# Mutations in a helical minibinder against a bacterial RNA-binding protein

The target was a bacterial RNA-binding protein, or possibly one domain of it.

Target sequence: MVELEKVLLNLVTPMVEEANSLDVRQMPSLNENEIILYVYAKSEDVARLIGRQGSMASALRQMMSIASRIEDKKITIKFETLTL

Starting binder sequence: PDDLEEILEELLEAVEGFPDGEGGDRDDGYLAFLDRQDEFRARLARRIRRLRDRRGRRSRRVREVLRLFRQYLRAYRQFRRAVRERRRRRRRRR

Folding the sequences together gives this model.
């Protein structure tokens, strides 16, 4: 079984400055056709992971859709700033 | 027995095979992995093209695989650029 949290962590780790502050978690969803992943990072790294006009966030979402093996499920990635 | 499913599984295995960061900086490992992905992409593109020629351009499943493959290609390009830029920034600062 694919561990989506590990896959997303591996994708984002080379893009951030403070990798030791990263954390990725899958959260429960009310909809079985939806997967929600949270990425916690320091604020400057969150901005990098979103990218201009959300372009990096969109690329991450596309790659996670492939990794999930679920063509018609909605993948949602949320970014949160790590507090301290 | 669906060739499309086999192609999708190969793409999934490529994504799952990202090097984990055990010991050391992940930048070099990630770039090496992305470079190997160039050969993998070329092979997949050839397989998808052959499948389309056999099954026809009107197949819904072929169109879906092509769409996903194009999405993968766009994401791959952005990942490669981002990693190379981060590496350049780190070298300039240190």
């Amino acid at each position: 079984m694919v561990e989506l949290e590990k896959v997303l962590l591996n994708l984002v780790t080379p893009m951030v400055e403070e990798a030791n502050s990263l954390d990725v978690r899958q959260m429960p969803s009310l909809n079985e056709n939806e997967i929600i992943l949270y990425v916690y990072a320091k604020s400057e790294d969150v901005a990098r992971l979103i990218g201009r006009q959300g372009s990096m966030a969109s690329a991450l979402r596309q790659m996670m859709s492939i990794a999930s093996r679920i063509e018609d499920k909605k993948i949602t990635i949320k970014f949160e700033t790590l507090t301290l | 027995p669906d060739d499309l499913e086999e192609i999708l599984e190969e793409l999934l295995e490529a994504v799952e095979g990202f090097p984990d960061g055990e010991g050391g900086d992940r930048d070099d490992g990630y770039l090496a992995f992305l470079d190997r992905q160039d050969e993998f992409r070329a092979r997949l593109a050839r397989r998808i093209r052959r499948l389309r020629d056999r099954r026809g351009r009107r197949s819904r499943r072929v169109r879906e695989v092509l769409r996903l493959f194009r999405q993968y290609l766009r994401a791959y390009r952005q990942f490669r650029r981002a990693v190379r830029e981060r590496r350049r920034r780190r070298r300039r600062r240190r």

The site lay mainly along two helical stretches of the target, roughly Leu4 to Met15 and Ser55 to Ile70, together with nearby loops and Arg48. The binder had 94 residues and three helices, and its starting pose on the target was uncertain. All structures and binding outcomes below were predicted by computer, and none was measured. Each candidate was built from, and compared with, the best design so far, called the template.

## 1. R26P

R26P left the binder with weaker predicted binding. Binder Arg26 lay in helix 2, where proline would remove a backbone hydrogen-bond donor and could distort the helix. Neither design docked reliably, so contacts could not explain the decline, and the starting design remained the template.

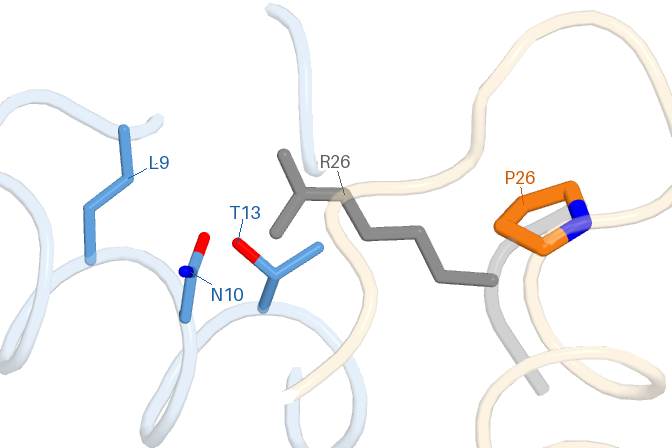
R26P near target Leu9, Asn10 and Thr13, with the old side chain in gray, the new one in orange and target residues in blue. Dashes in these pictures mark polar contacts in a single prediction; the text counts only contacts that most of the models share.

## 2. Y30H

With Y30H, the predicted affinity for the target fell. Histidine put a smaller, more polar ring in binder helix 2, but no dependable contacts were available for either residue. Tyr30 was retained.

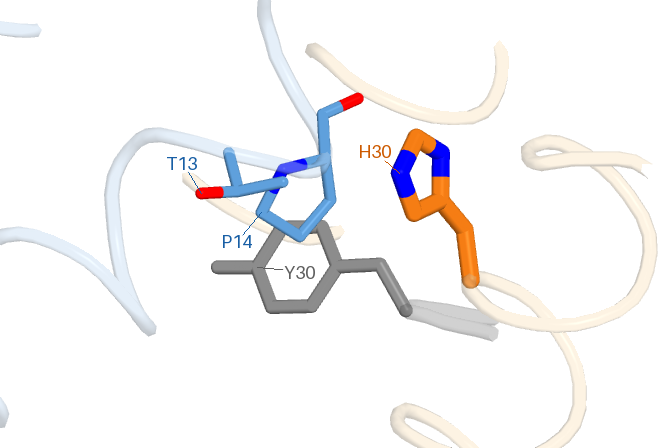
Y30H near target Thr13 and Pro14.

## 3. R86H

For R86H, predicted binding moved downward. The mutation replaced a long, positive side chain late in binder helix 3 with a shorter, mostly neutral one. The pose remained unresolved, leaving the cause unknown, and Arg86 stayed.

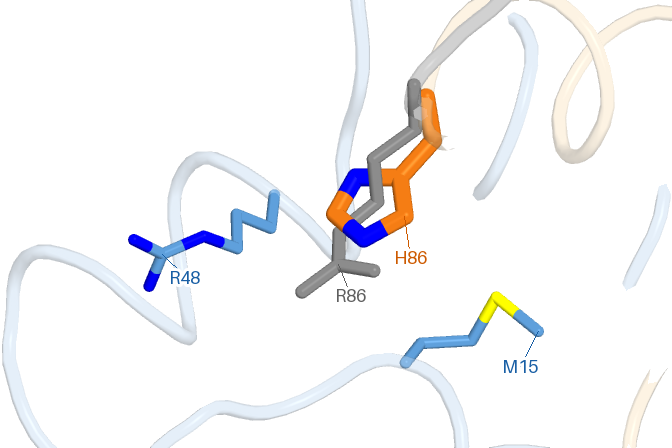
R86H near target Met15 and Arg48.

## 4. L11Y

According to the prediction, the L11Y variant bound the target worse than the template. Tyrosine added bulk and a hydroxyl group to binder helix 1. Without a trustworthy pose, its fit could not be judged, and the leucine was kept.

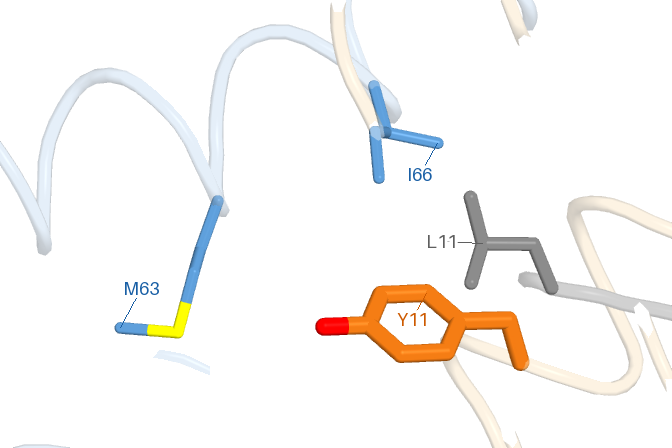
L11Y near target Met63 and Ile66.

## 5. L12F/R86Y/R90Y/R93K

In the L12F/R86Y/R90Y/R93K variant, the binder's modelled hold on the target was weaker. Aromatic rings entered helices 1 and 3, and the binder's tail lost positive charge. No defined interface emerged to explain the result, and all four mutations were discarded.

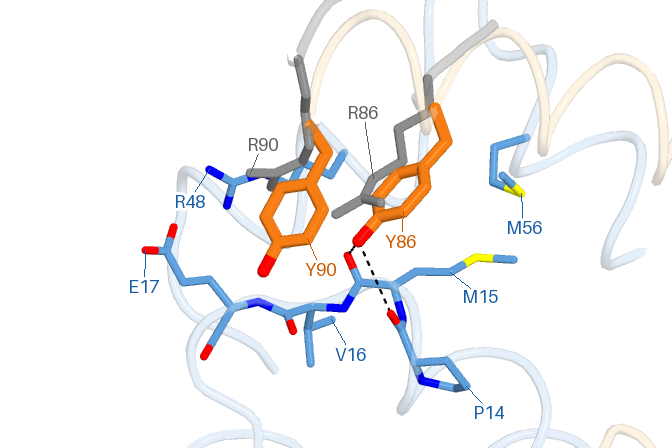
R86Y and R90Y near target Pro14, Met15, Val16, Glu17, Arg48 and Met56.

## 6. F18S/Q71E/R74V/V83A

The F18S/Q71E/R74V/V83A variant underperformed the template in predicted binding. It shed hydrophobic bulk at binder loop position 18 and helix 3 position 83, and made helix 3 less positive. Docking stayed uncertain, so no single cause could be identified, and the template stood.

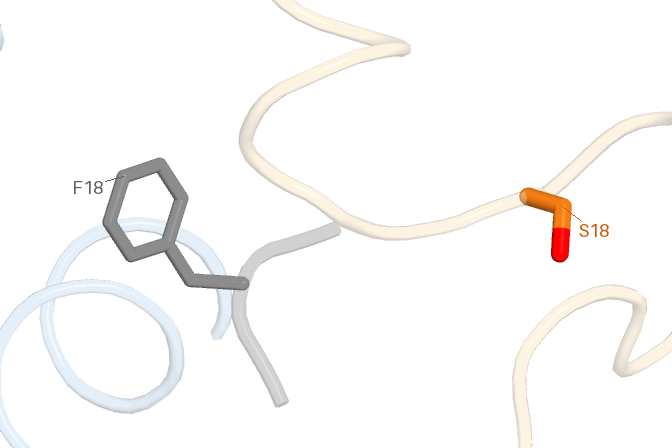
F18S, with no target residue close enough to be drawn.

## 7. V15I/Q71M

V15I/Q71M left the design a weaker binder in the model. Both mutations added hydrophobic character, in binder helices 1 and 3 respectively, yet the binder still found no convincing position on the target. Neither was carried forward.

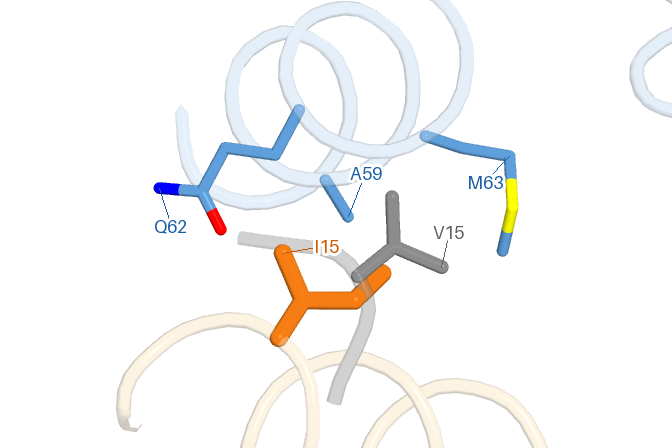
V15I near target Ala59, Gln62 and Met63.

## 8. A75G

With A75G, the predicted affinity rose. Whereas the alanine design had no reliable pose, this one docked, and the backbone of binder Gly75 formed a hydrogen bond with target Gln62. Glycine usually destabilizes a helix, but removing the methyl group may have let helix 3 approach the target more closely. This candidate became the template.

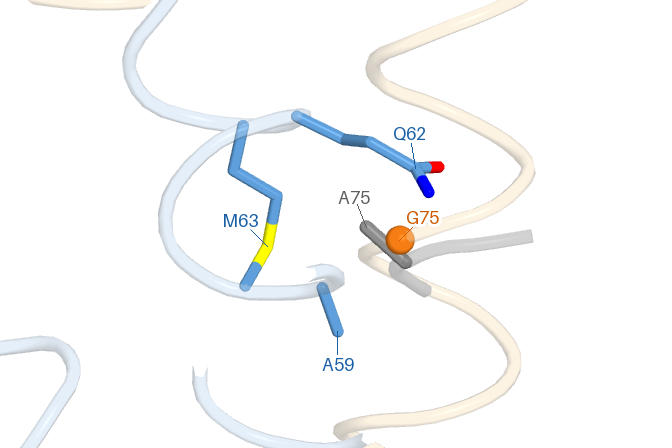
A75G near target Ala59, Gln62 and Met63.

## 9. E13D/V83E

For E13D/V83E, predicted binding turned sharply downward. In the template, binder Glu13 rested against target Val2, and binder Val83 against target Pro14 and Met15. The variant lost its defined pose and was rejected. Placing a carboxylate on a nonpolar patch was a plausible cause, although the shortening at position 13 could also have contributed.

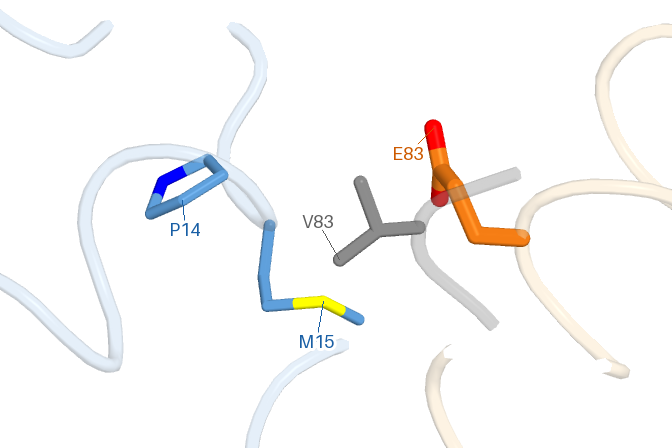
V83E near target Pro14 and Met15.

## 10. E16R/R61I

The E16R/R61I variant was predicted to bind far worse than the template. Binder Glu16 had lain against target Val2, Lys6 and Val7, and had hydrogen-bonded to the backbone of target Glu3 and, through its own backbone, to target Asn10. Glu16 also sat near the like charge of Glu3, as binder Arg61 did with target Arg69. Although both mutations removed a possible repulsion, docking became unreliable, perhaps because arginine could not reproduce the glutamate's fit. Both were dropped.

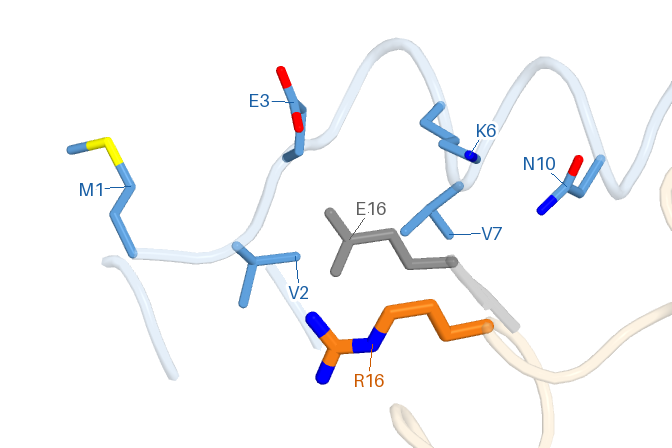
E16R among target Met1, Val2, Glu3, Lys6, Val7 and Asn10.

## 11. R26K/Y76Q

In the R26K/Y76Q variant, the computed hold on the target was much weaker. Binder Arg26 had only grazed target Thr13, Val16 and Ala19, and binder Tyr76 had only brushed target Met63. Such light contacts did not readily explain why the variant had no settled pose. The template was unchanged.

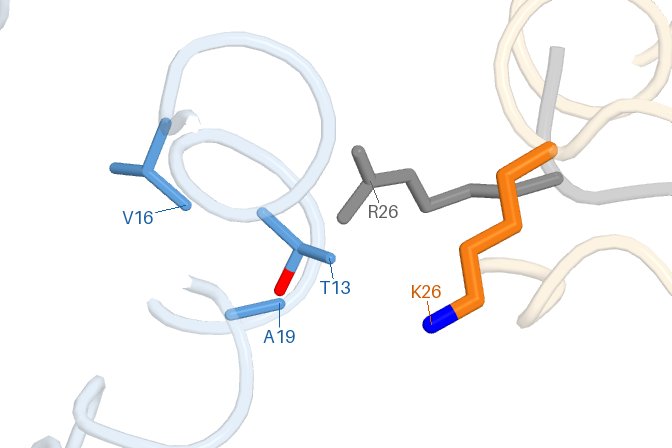
R26K near target Thr13, Val16 and Ala19.

## 12. R26I/R61Y/Q71H/Y72V

Predicted binding of the R26I/R61Y/Q71H/Y72V variant fell far short of the template's. Binder positions 26 and 61 had been peripheral, whereas Gln71 had leaned on target Gln62 and Tyr72 had covered target Met63 and Ile66. No dependable pose survived, and the set was rejected. Valine may have been too small to cover that hydrophobic surface, but its effect was not isolated.

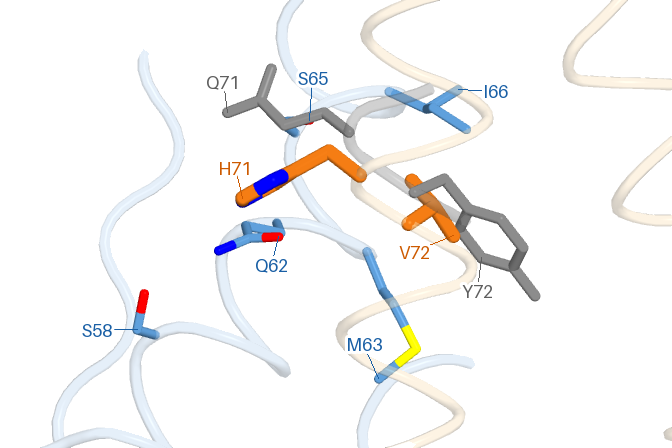
Q71H and Y72V near target Ser58, Gln62, Met63, Ser65 and Ile66.

## 13. R61D

R61D left the binder with lower predicted affinity. Binder Arg61, in helix 3, had been close to target Arg69, so reversing its charge might have replaced repulsion with attraction. The shorter aspartate, however, made no persistent contact with the target. The contacts did not account for the decline, and Arg61 was kept.

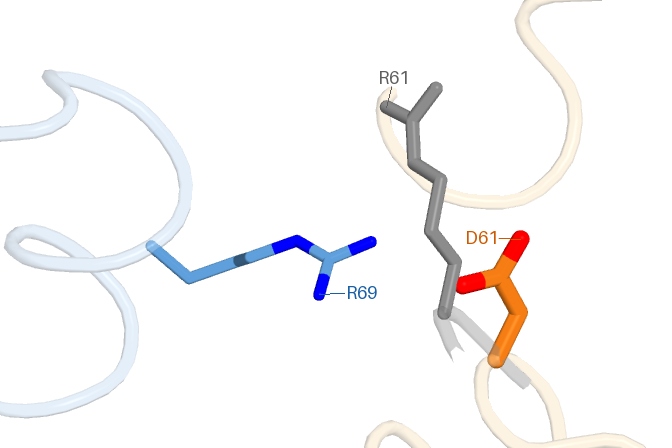
R61D near target Arg69.

## 14. F79W/A82L

With F79W/A82L, the predicted affinity rose greatly. Binder Phe79 had nestled among target Leu11, Met15, Leu60 and Met63. Trp79 contacted Leu11, Met56 and Met63 and added a hydrogen bond to the Leu11 backbone, which an indole NH can donate and a phenyl ring cannot. Binder Ala82 had touched target Met15, whereas Leu82 reached target Ser55 and Met56.

Elsewhere, binder Glu5 gained contact with target Arg69, and binder Arg86 with target Arg48. The larger side chains probably filled the surface between the target helices more completely, though their separate contributions were unknown. Both entered the template.

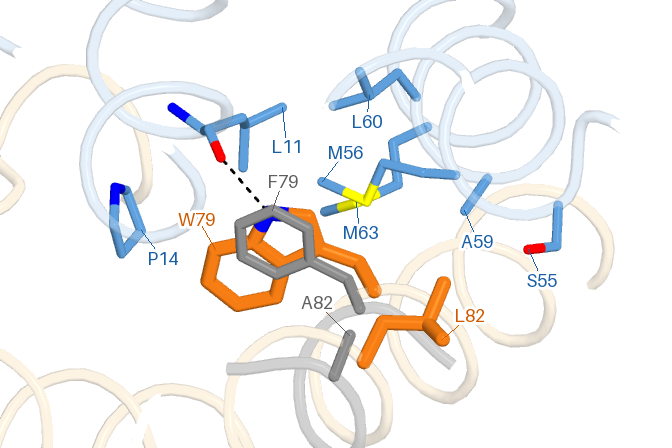
F79W and A82L among target Leu11, Pro14, Ser55, Met56, Ala59, Leu60 and Met63.

## 15. E16A/G75A/W79F/L82A

For E16A/G75A/W79F/L82A, the direction of predicted binding was steeply downward. The set reversed all three accepted mutations, restoring a methyl group where binder Gly75 skimmed target Ala59, Gln62 and Met63, and shrinking Trp79 and Leu82. It also removed the binder Glu16 side chain that had bonded to the target Glu3 backbone. The pose became indeterminate, as it had been at the start, and the candidate was discarded.

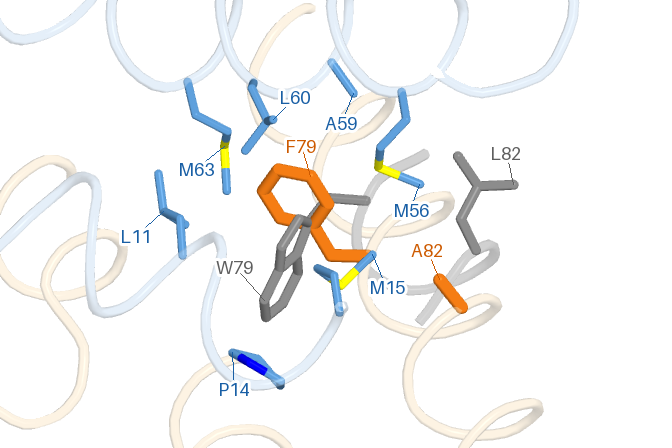
W79F and L82A among target Leu11, Pro14, Met15, Met56, Ala59, Leu60 and Met63.

## 16. F18Y/Y72R

In the prediction, the F18Y/Y72R variant bound far worse than the template. Binder Phe18 had rested on target Asn10, and binder Tyr72 on target Met63 and Ile66. The variant could not be placed with confidence and was rejected. As in candidate 12, loss of the ring at position 72 was a plausible cause, but again it was not the only change.

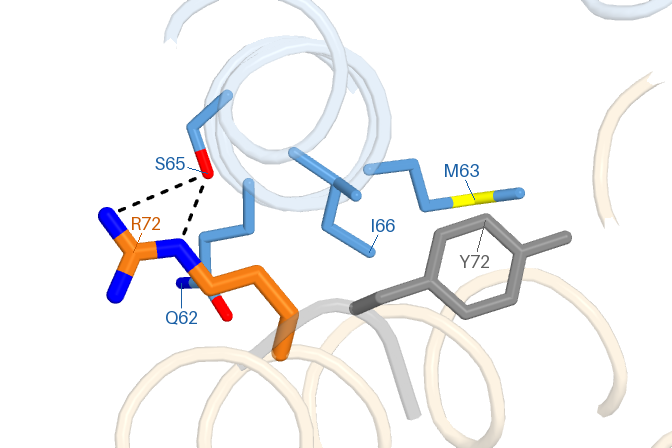
Y72R near target Gln62, Met63, Ser65 and Ile66.

## 17. F18G/Q71R/R86Q/R87L

In the F18G/Q71R/R86Q/R87L variant, the modelled hold on the target was stronger. Like the arginine before it, binder Gln86 lay against target Met15 and hydrogen-bonded to its backbone. It exchanged a salt bridge to target Glu17 for a hydrogen bond and no longer contacted target Arg48, which may have relieved repulsion. Relief of charge was evidently not sufficient on the starting design, where variants carrying histidine or tyrosine here had fared worse.

Binder Arg71 preserved the glutamine's contact with target Gln62 and its hydrogen bond to Ser65. Binder Gly18 kept only a faint contact with target Asn10, and Leu87 lightly touched target Pro14, where arginine had made no lasting contact. In helix 2, binder Arg26 and Tyr30 settled against target Thr13, and Tyr30 bonded to the Asn10 backbone, while binder Asp20 lost its salt bridge to target Lys6. No mutation could be credited alone, and all four were kept.

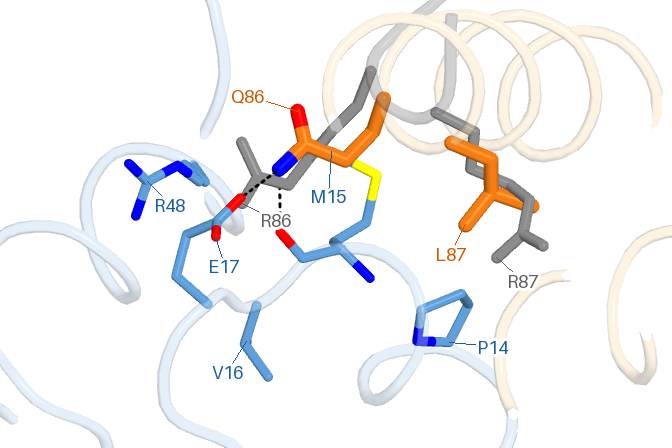
R86Q and R87L near target Pro14, Met15, Val16, Glu17 and Arg48.

## The final design and what the target favored

Candidate 17 was the best design overall, carrying F18G/Q71R/A75G/F79W/A82L/R86Q/R87L. It had a confidently modelled interface and was predicted to bind far better than the starting design.

Final binder sequence: PDDLEEILEELLEAVEGGPDGEGGDRDDGYLAFLDRQDEFRARLARRIRRLRDRRGRRSRRVREVLRLFRRYLRGYRQWRRLVREQLRRRRRRR

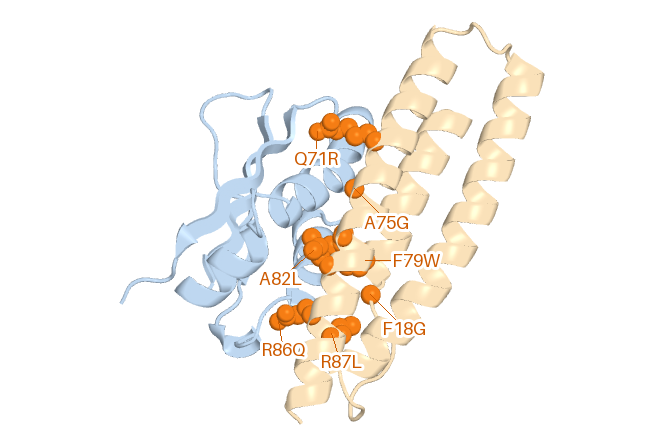
The final complex, with the target in pale blue, the binder in pale orange and side chains that differ from the start as orange spheres.

The predictions favored a hydrophobic center carried by binder helices 1 and 3. In helix 3, they favored glycine at 75 beside target Gln62, the only gain traced to a single mutation, and the pairing of Trp79 and Leu82 over target Leu11, Met56 and Met63. The best design also kept an aromatic Tyr72 on target Met63 and Ile66 and a nonpolar Val83 on target Pro14 and Met15. From helix 1, binder Leu8, Leu11 and Leu12 converged on target Ile66.

At the rim, the favored design used polar side chains. Binder Glu16 bonded to the target Glu3 backbone, Tyr30 to the Asn10 backbone, Arg71 to Ser65 and Gln86 to the Met15 backbone. Salt bridges joined binder Glu5 to target Arg69, and binder Arg90 and Arg93 to target Glu17.

The predictions disfavored variants that placed charge at binder positions 72 or 83, shrank the hydrophobic center or replaced Glu16, although each such change came with others. They also argued against assuming that removing a like-charge pair would help, since every candidate that replaced binder Arg61 was predicted to bind worse.